# Minibinder mutations at a tick ML domain protein interface

The binder covers a largely hydrophobic surface of loops, strand and helix on a putative ML domain protein from Rhipicephalinae ticks. All structures and binding outcomes here are computed, not measured.

Target sequence: MYAELFYICLARLLLVGAWTQRPVIKECSELQTFRVSNIIITDASISQLTTARFTLTLTKPLGNKPKLKLTLRKKSGIKVPCLLGYGSCTYKLCEGTTKQEQALARMWGNRCPVPAFEETPVIQFPMLPAMQMIIGIAPTKFTMRFEVTNGNITVGCQSFKVEIRRGKQKLVGGMQEKAVGLEE

Starting binder: MTKKQRYLLRRYAYLIFQLHVYMGFDAEESIRKIAKYVKKLYPELDYDEIVEKLREFVKEFLEAYNQ

Structure prediction before any mutation:
């Protein structure tokens, strides 16, 4: 009795604050050699550890300087810049030298050709308060577009919307956010 | 340097600070990369001046964080 109640209470505490979104994916290219599917995003809230799970499918190898182009666009239409490897960035899929490029390409050793594969990675990302200067002050929504090219040929393009909520916890640097003009 | 430019630099320094503290990014490397971006936005600003201002703001955030 007491042990079962204890576990039920703990399970409820672990579920508190969990928020899951399952974005609808729109295809934006004729070729779908590369695809992103089954996107599940949990706890996309400021000051929370965001988890993204998705399926990546590549049906043919890519060997002609393949790149991943991310475009993040606010509802206002403003394109989010690429800053420190985050935002609207272009990543080499082979021979990339940045931490983000090397992490992305770890599955194939950061070398061309990128083999055909199907994997379901899980990425955890702390949604830092300062990200609001990039993605907008929460609550906010933006459109994310993933484009993969192989040479001059677009081999996949998917677009979906992401919502970011305010966290319930007070931000460490709440005075600092006011001092940096994040509150308008 | 205008008030708007200084304000923008302070916002970038806050990003640099949080990436440093919470994600382990090298602060000086991040300062240099952001300064290059700011130099493209405002070619009239001196690169070394941008770096120094960012470094100053990052130091302010680190000091407040350690209180």

The binder has 67 residues, so every residue with a higher number belongs to the target. Each round mutates the current lead, initially the starting binder.

## The first helix and adjoining loop

Round 1 puts phenylalanine in place of Tyr12, tryptophan in place of Gln18 and valine in place of Phe25. Tyr12 touches Leu83 and Met133, Gln18 lies along Leu128 to Ala130 and hydrogen-bonds to the Ala130 backbone, and Phe25 meets Tyr86. Computed binding goes down. Phe12 keeps both partners, so the lost hydrogen bond and reduced packing at 18 and 25 are likelier causes.

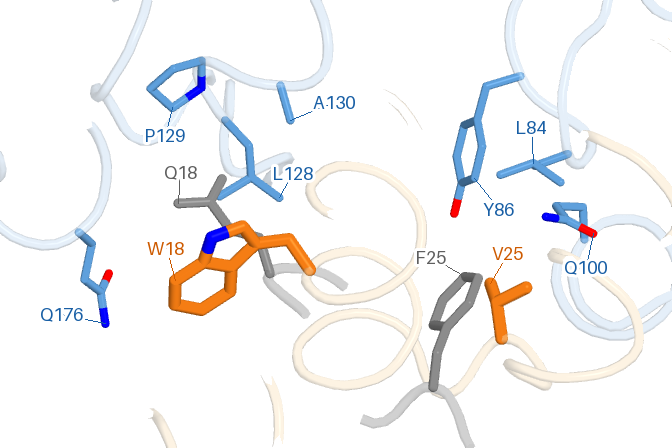
Trp18 and Val25 near Tyr86 and Ala130, with old side chains gray, new ones orange and target residues blue. Here and below, any dashes link polar atoms that lie close in one sampled model; some don't hold up in repeat predictions, and the text doesn't count them.

Round 2 tries valine in place of Tyr22, which rests on Leu128, and alanine in place of Gly24, which grazes Lys99. Computed binding holds about level, and the current lead stays. Val22 touches Pro126 and Leu128, suggesting that a ring is dispensable here.

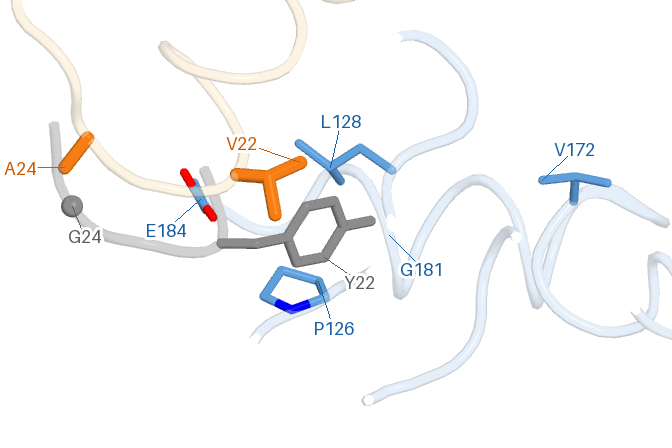
Val22 and Ala24, with Pro126 and Leu128.

Round 3 puts arginine in place of Tyr14, which touches Ala130, Val180 and Leu182, and alanine in place of Leu15, which touches Ala130 and Ile134. The pair is predicted to diminish binding sharply. No reliable pose emerges, though alanine may leave a hydrophobic gap.

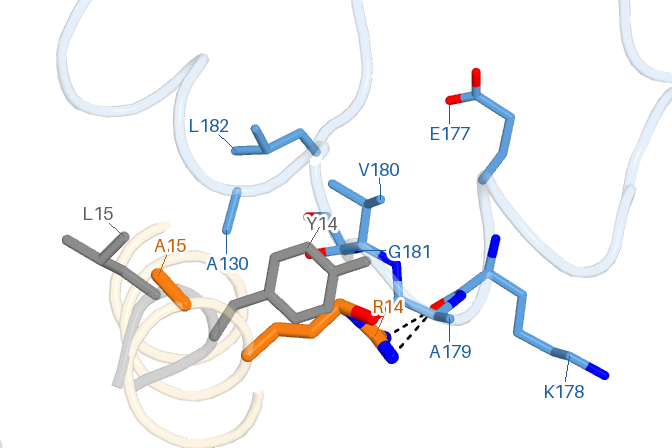
Arg14 and Ala15, with Ala130, Val180 and Leu182.

Round 4 combines phenylalanine in place of Tyr12, against Leu83 and Met133, with asparagine in place of Tyr14, against Ala130, Val180 and Leu182. Computed binding goes up, and both mutations carry forward. Phe12 retains those partners, Asn14 only brushes the target, and the binder shifts, bringing Leu15 onto Met131. That repositioning may help, but neither mutation is isolated.

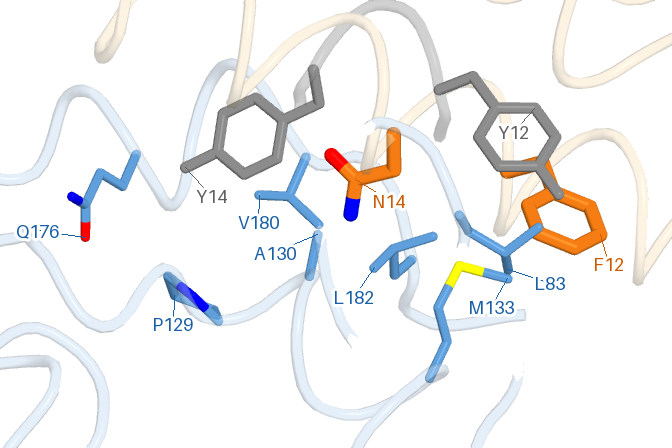
Phe12 and Asn14, with Leu83, Ala130 and Met133.

Round 5 tests phenylalanine in place of Leu15, which contacts Ala130, Met131, Met133 and Ile134, and tyrosine in place of Gln18, the hydrogen-bond partner of Ala130. Computed binding goes down steeply. Phe15 reaches Leu84 and Tyr86 in a shifted pose, but the Ala130 bond disappears and Met23 leaves Pro126 and Leu128, losses that may outweigh the gains.

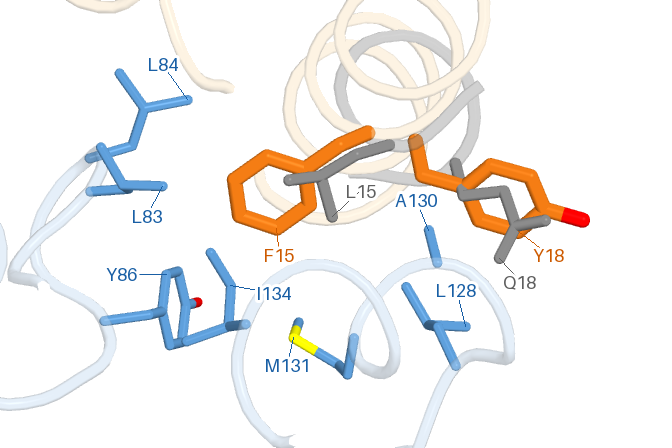
Phe15 and Tyr18, with Leu84, Tyr86, Leu128 and Ala130.

Round 6 introduces valine in place of Leu19, now against Leu128, leucine in place of Phe25, against Tyr86, and glutamate in place of Asp46, which has no stable contact. Together they are predicted to boost binding, and all three are kept. Val19 and Leu25 touch only lightly, but Leu15 gains Leu84 and the Gly24 backbone hydrogen-bonds to Lys99, while Phe12 leaves Leu83. Smaller side chains may let their neighbors settle closer.

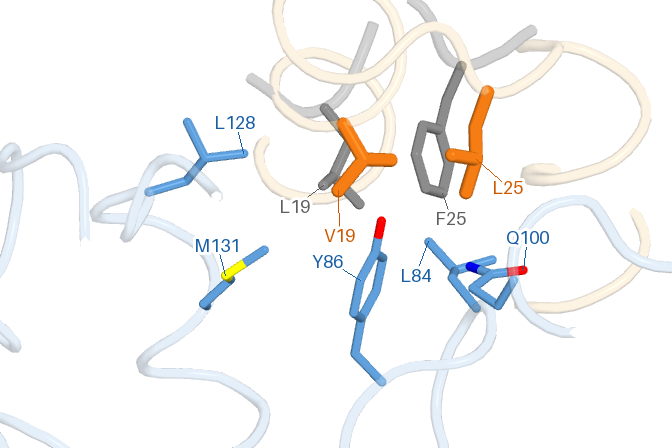
Val19 and Leu25, with Leu84, Tyr86 and Leu128.

## Both helices and the target's Leu83–Tyr86 loop

Round 7 puts glutamate in place of Leu15, nestled among Leu84, Ala130, Met131 and Ile134, and arginine in place of Lys33, against Leu84. Computed binding goes down greatly, with no dependable pose. Burying a charge among nonpolar residues is a plausible cause.

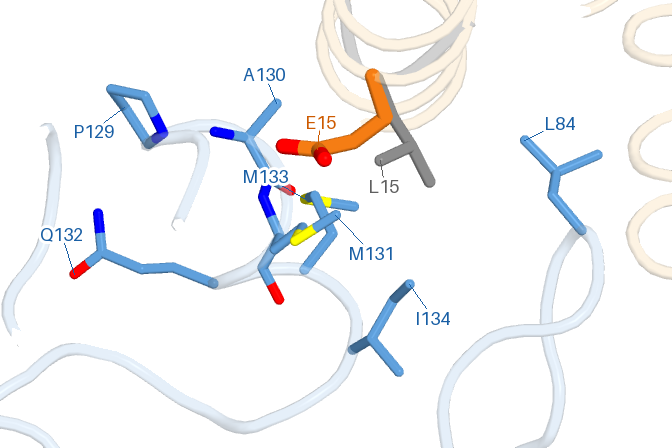
Glu15, overlaid on the earlier pose, near Leu84, Met131 and Ile134.

Round 8 tries valine in place of Leu8, which grazes Met133, and tyrosine in place of Leu25, which brushes Leu84, Tyr86, Lys99 and Gln100. This is predicted to diminish binding. Tyr25 presses against Leu84 and Tyr86, but the binder moves and Gly24 loses its Lys99 bond, perhaps to accommodate the ring.

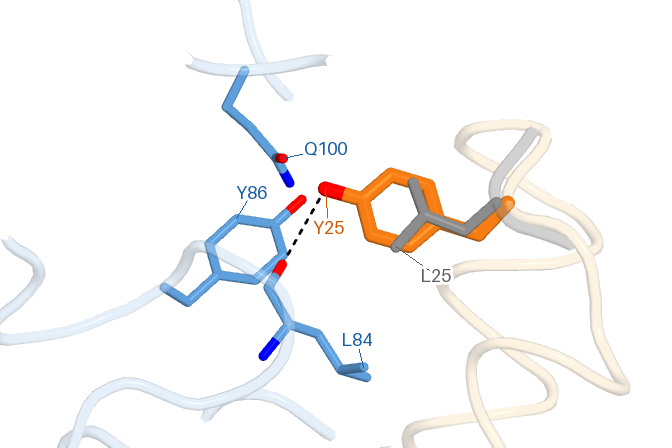
Tyr25 near Leu84 and Tyr86, with the old binder overlaid on the new pose.

Round 9 puts valine in place of Ile34, which covers Leu83 and Leu84, and leucine in place of Tyr37, which covers Pro81 and Leu83. Computed binding goes down sharply. The pose moves, Val34 keeps only Leu84 and Leu37 only Leu83, suggesting that the shorter pair covers this loop poorly.

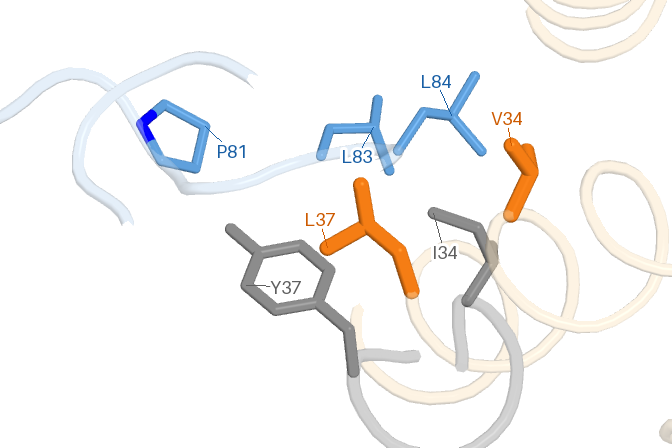
Val34 and Leu37, with Pro81, Leu83 and Leu84.

Round 10 tests methionine in place of Phe12, against Met133, and tyrosine in place of Ile34, against Leu83 and Leu84. The combination is predicted to diminish binding greatly. Without a trustworthy pose, crowding by Tyr34 is only a guess.

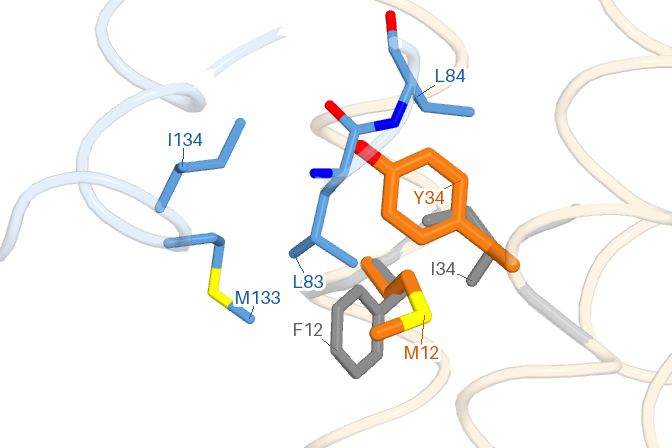
Met12 and Tyr34, overlaid on the earlier pose, near Leu83, Leu84 and Met133.

## The target's Phe125–Ile134 stretch

Round 11 puts isoleucine in place of Phe12, against Met133, and valine in place of Met23, which reaches Tyr86, Phe125, Pro126, Leu128 and Met131. Computed binding goes down steeply. Both new residues merely skim the target, and the displaced binder loses the Lys99 bond and Lys33's contact with Leu84. These shorter, branched side chains probably lack reach.

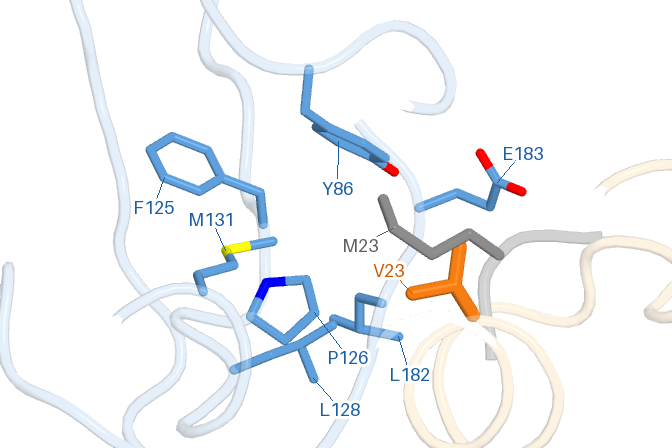
Val23, with Tyr86, Pro126 and Leu128.

Round 12 tries phenylalanine in place of Leu15, which touches Leu84, Ala130, Met131 and Ile134, and tyrosine in place of Met23, in the patch around Tyr86 and Pro126. The pair is predicted to boost binding and joins the current lead. Phe15 trades Ile134 for Leu83. Tyr23 keeps most of methionine's packing and hydrogen-bonds to the Pro126 backbone, a plausible benefit of a ring tipped with a hydroxyl.

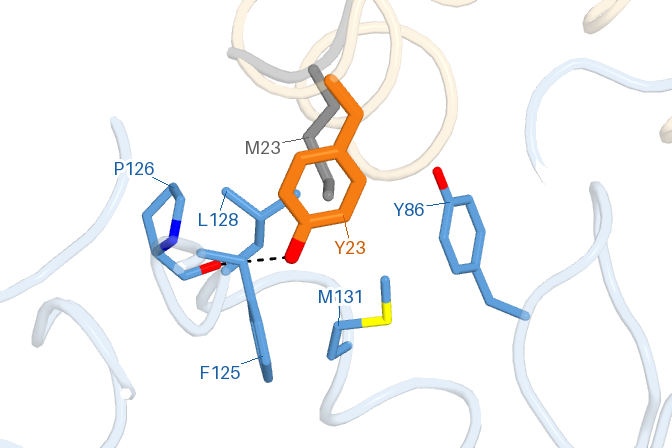
Tyr23, with Tyr86, Pro126, Leu128 and Met131.

Round 13 puts tyrosine in place of Leu8, which grazes Met133, and tryptophan in place of Phe12, which rests on it. Computed binding goes down. Tyr8 finds no stable partner, Trp12 adds Leu83 and Ile134, and Phe15 loses Leu83 as the binder shifts. Other contacts also form, so the contacts do not clearly explain the decline.

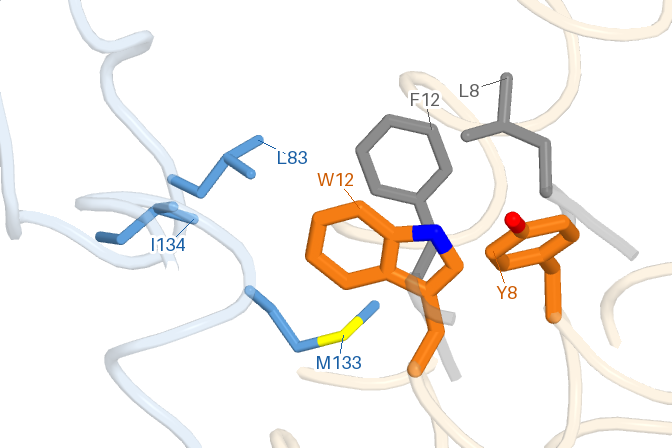
Tyr8 and Trp12, with Leu83, Met133 and Ile134.

Round 14 restores leucine in place of Phe15, which touches Leu83, Leu84, Ala130 and Met131, and aspartate in place of Glu46, which has no stable partner. Computed binding is essentially unchanged, and the current lead stands. Leu15 meets Leu84, Ala130 and Ile134. Either side chain appears to serve, which points to Tyr23 for the gain in round 12 and to replacing Gln18 for the loss in round 5.

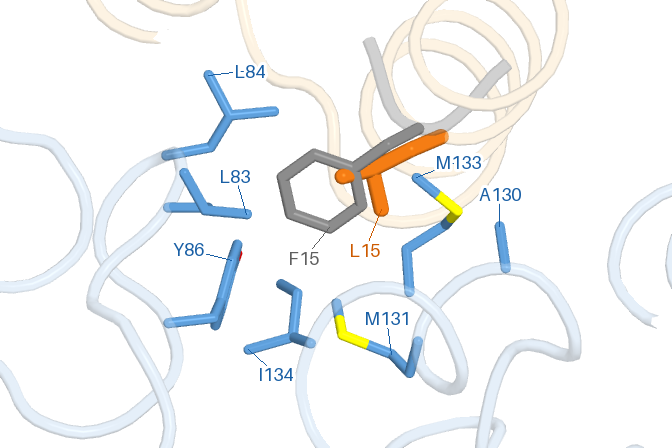
The restored Leu15, with Leu84, Ala130 and Ile134.

Round 15 tests isoleucine in place of Phe15, which bridges Leu83 and Leu84 to Ala130 and Met131, and threonine in place of Gln18, bonded to Ala130. Computed binding goes down sharply. Ile15 touches only Ala130, Met133 and Ile134, and Thr18 rests on Leu128 without the hydrogen bond. Losing either the bridge or the bond could be responsible.

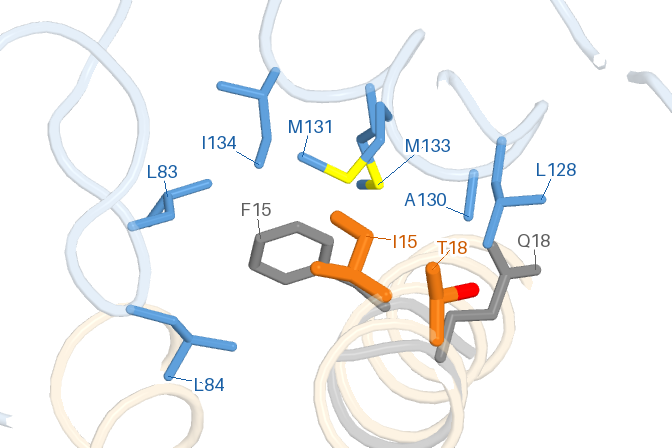
Ile15 and Thr18, with Leu128, Ala130 and Ile134.

Round 16 puts proline in place of the bridging Phe15 and tryptophan in place of Tyr23, the hydrogen-bond partner of Pro126. These mutations are predicted to diminish binding greatly, and no credible pose results. Proline probably disrupts the first helix, and tryptophan may be too bulky.

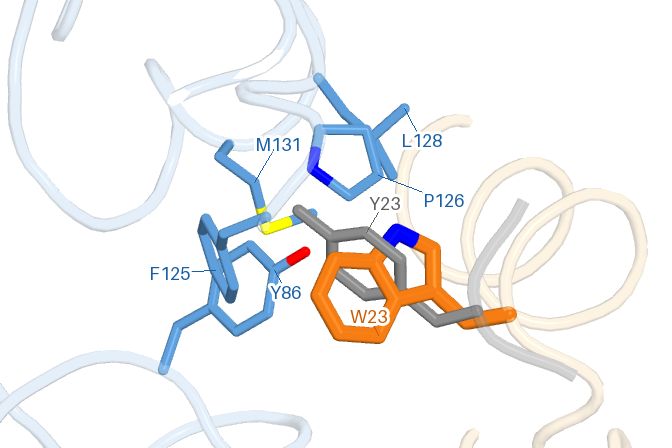
Trp23, with Tyr86, Pro126 and Leu128.

## The whole interface

The best design comes from round 12 and differs from the start by Phe12, Asn14, Phe15, Val19, Tyr23, Leu25 and Glu46. Its computed binding is far better than the starting binder's, and its interface is predicted with confidence.

Final binder: MTKKQRYLLRRFANFIFQVHVYYGLDAEESIRKIAKYVKKLYPELEYDEIVEKLREFVKEFLEAYNQ

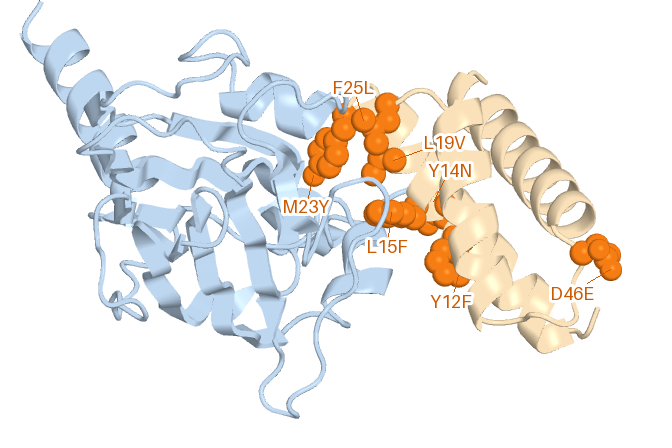
The final complex, with the target pale blue, the binder pale orange and mutated side chains as orange spheres.

The predictions favor a hydrophobic binder face with hydrogen bonds to the target backbone. At its center are leucine or phenylalanine at 15, spanning Leu84 and Ala130, glutamine at 18, bonding to Ala130, and tyrosine at 23, bonding to Pro126. Phe12 covers Met133, while Ile34 and Tyr37 cover the loop around Leu83. Modest aliphatic residues suit 19 and 25, and positions 14 and 22 appear not to need rings.

The predictions disfavor alanine, glutamate, isoleucine or proline at 15, replacing Gln18, valine or tryptophan at 23, and resizing 34 and 37. Because these mutations came in combinations, each individual preference remains an inference.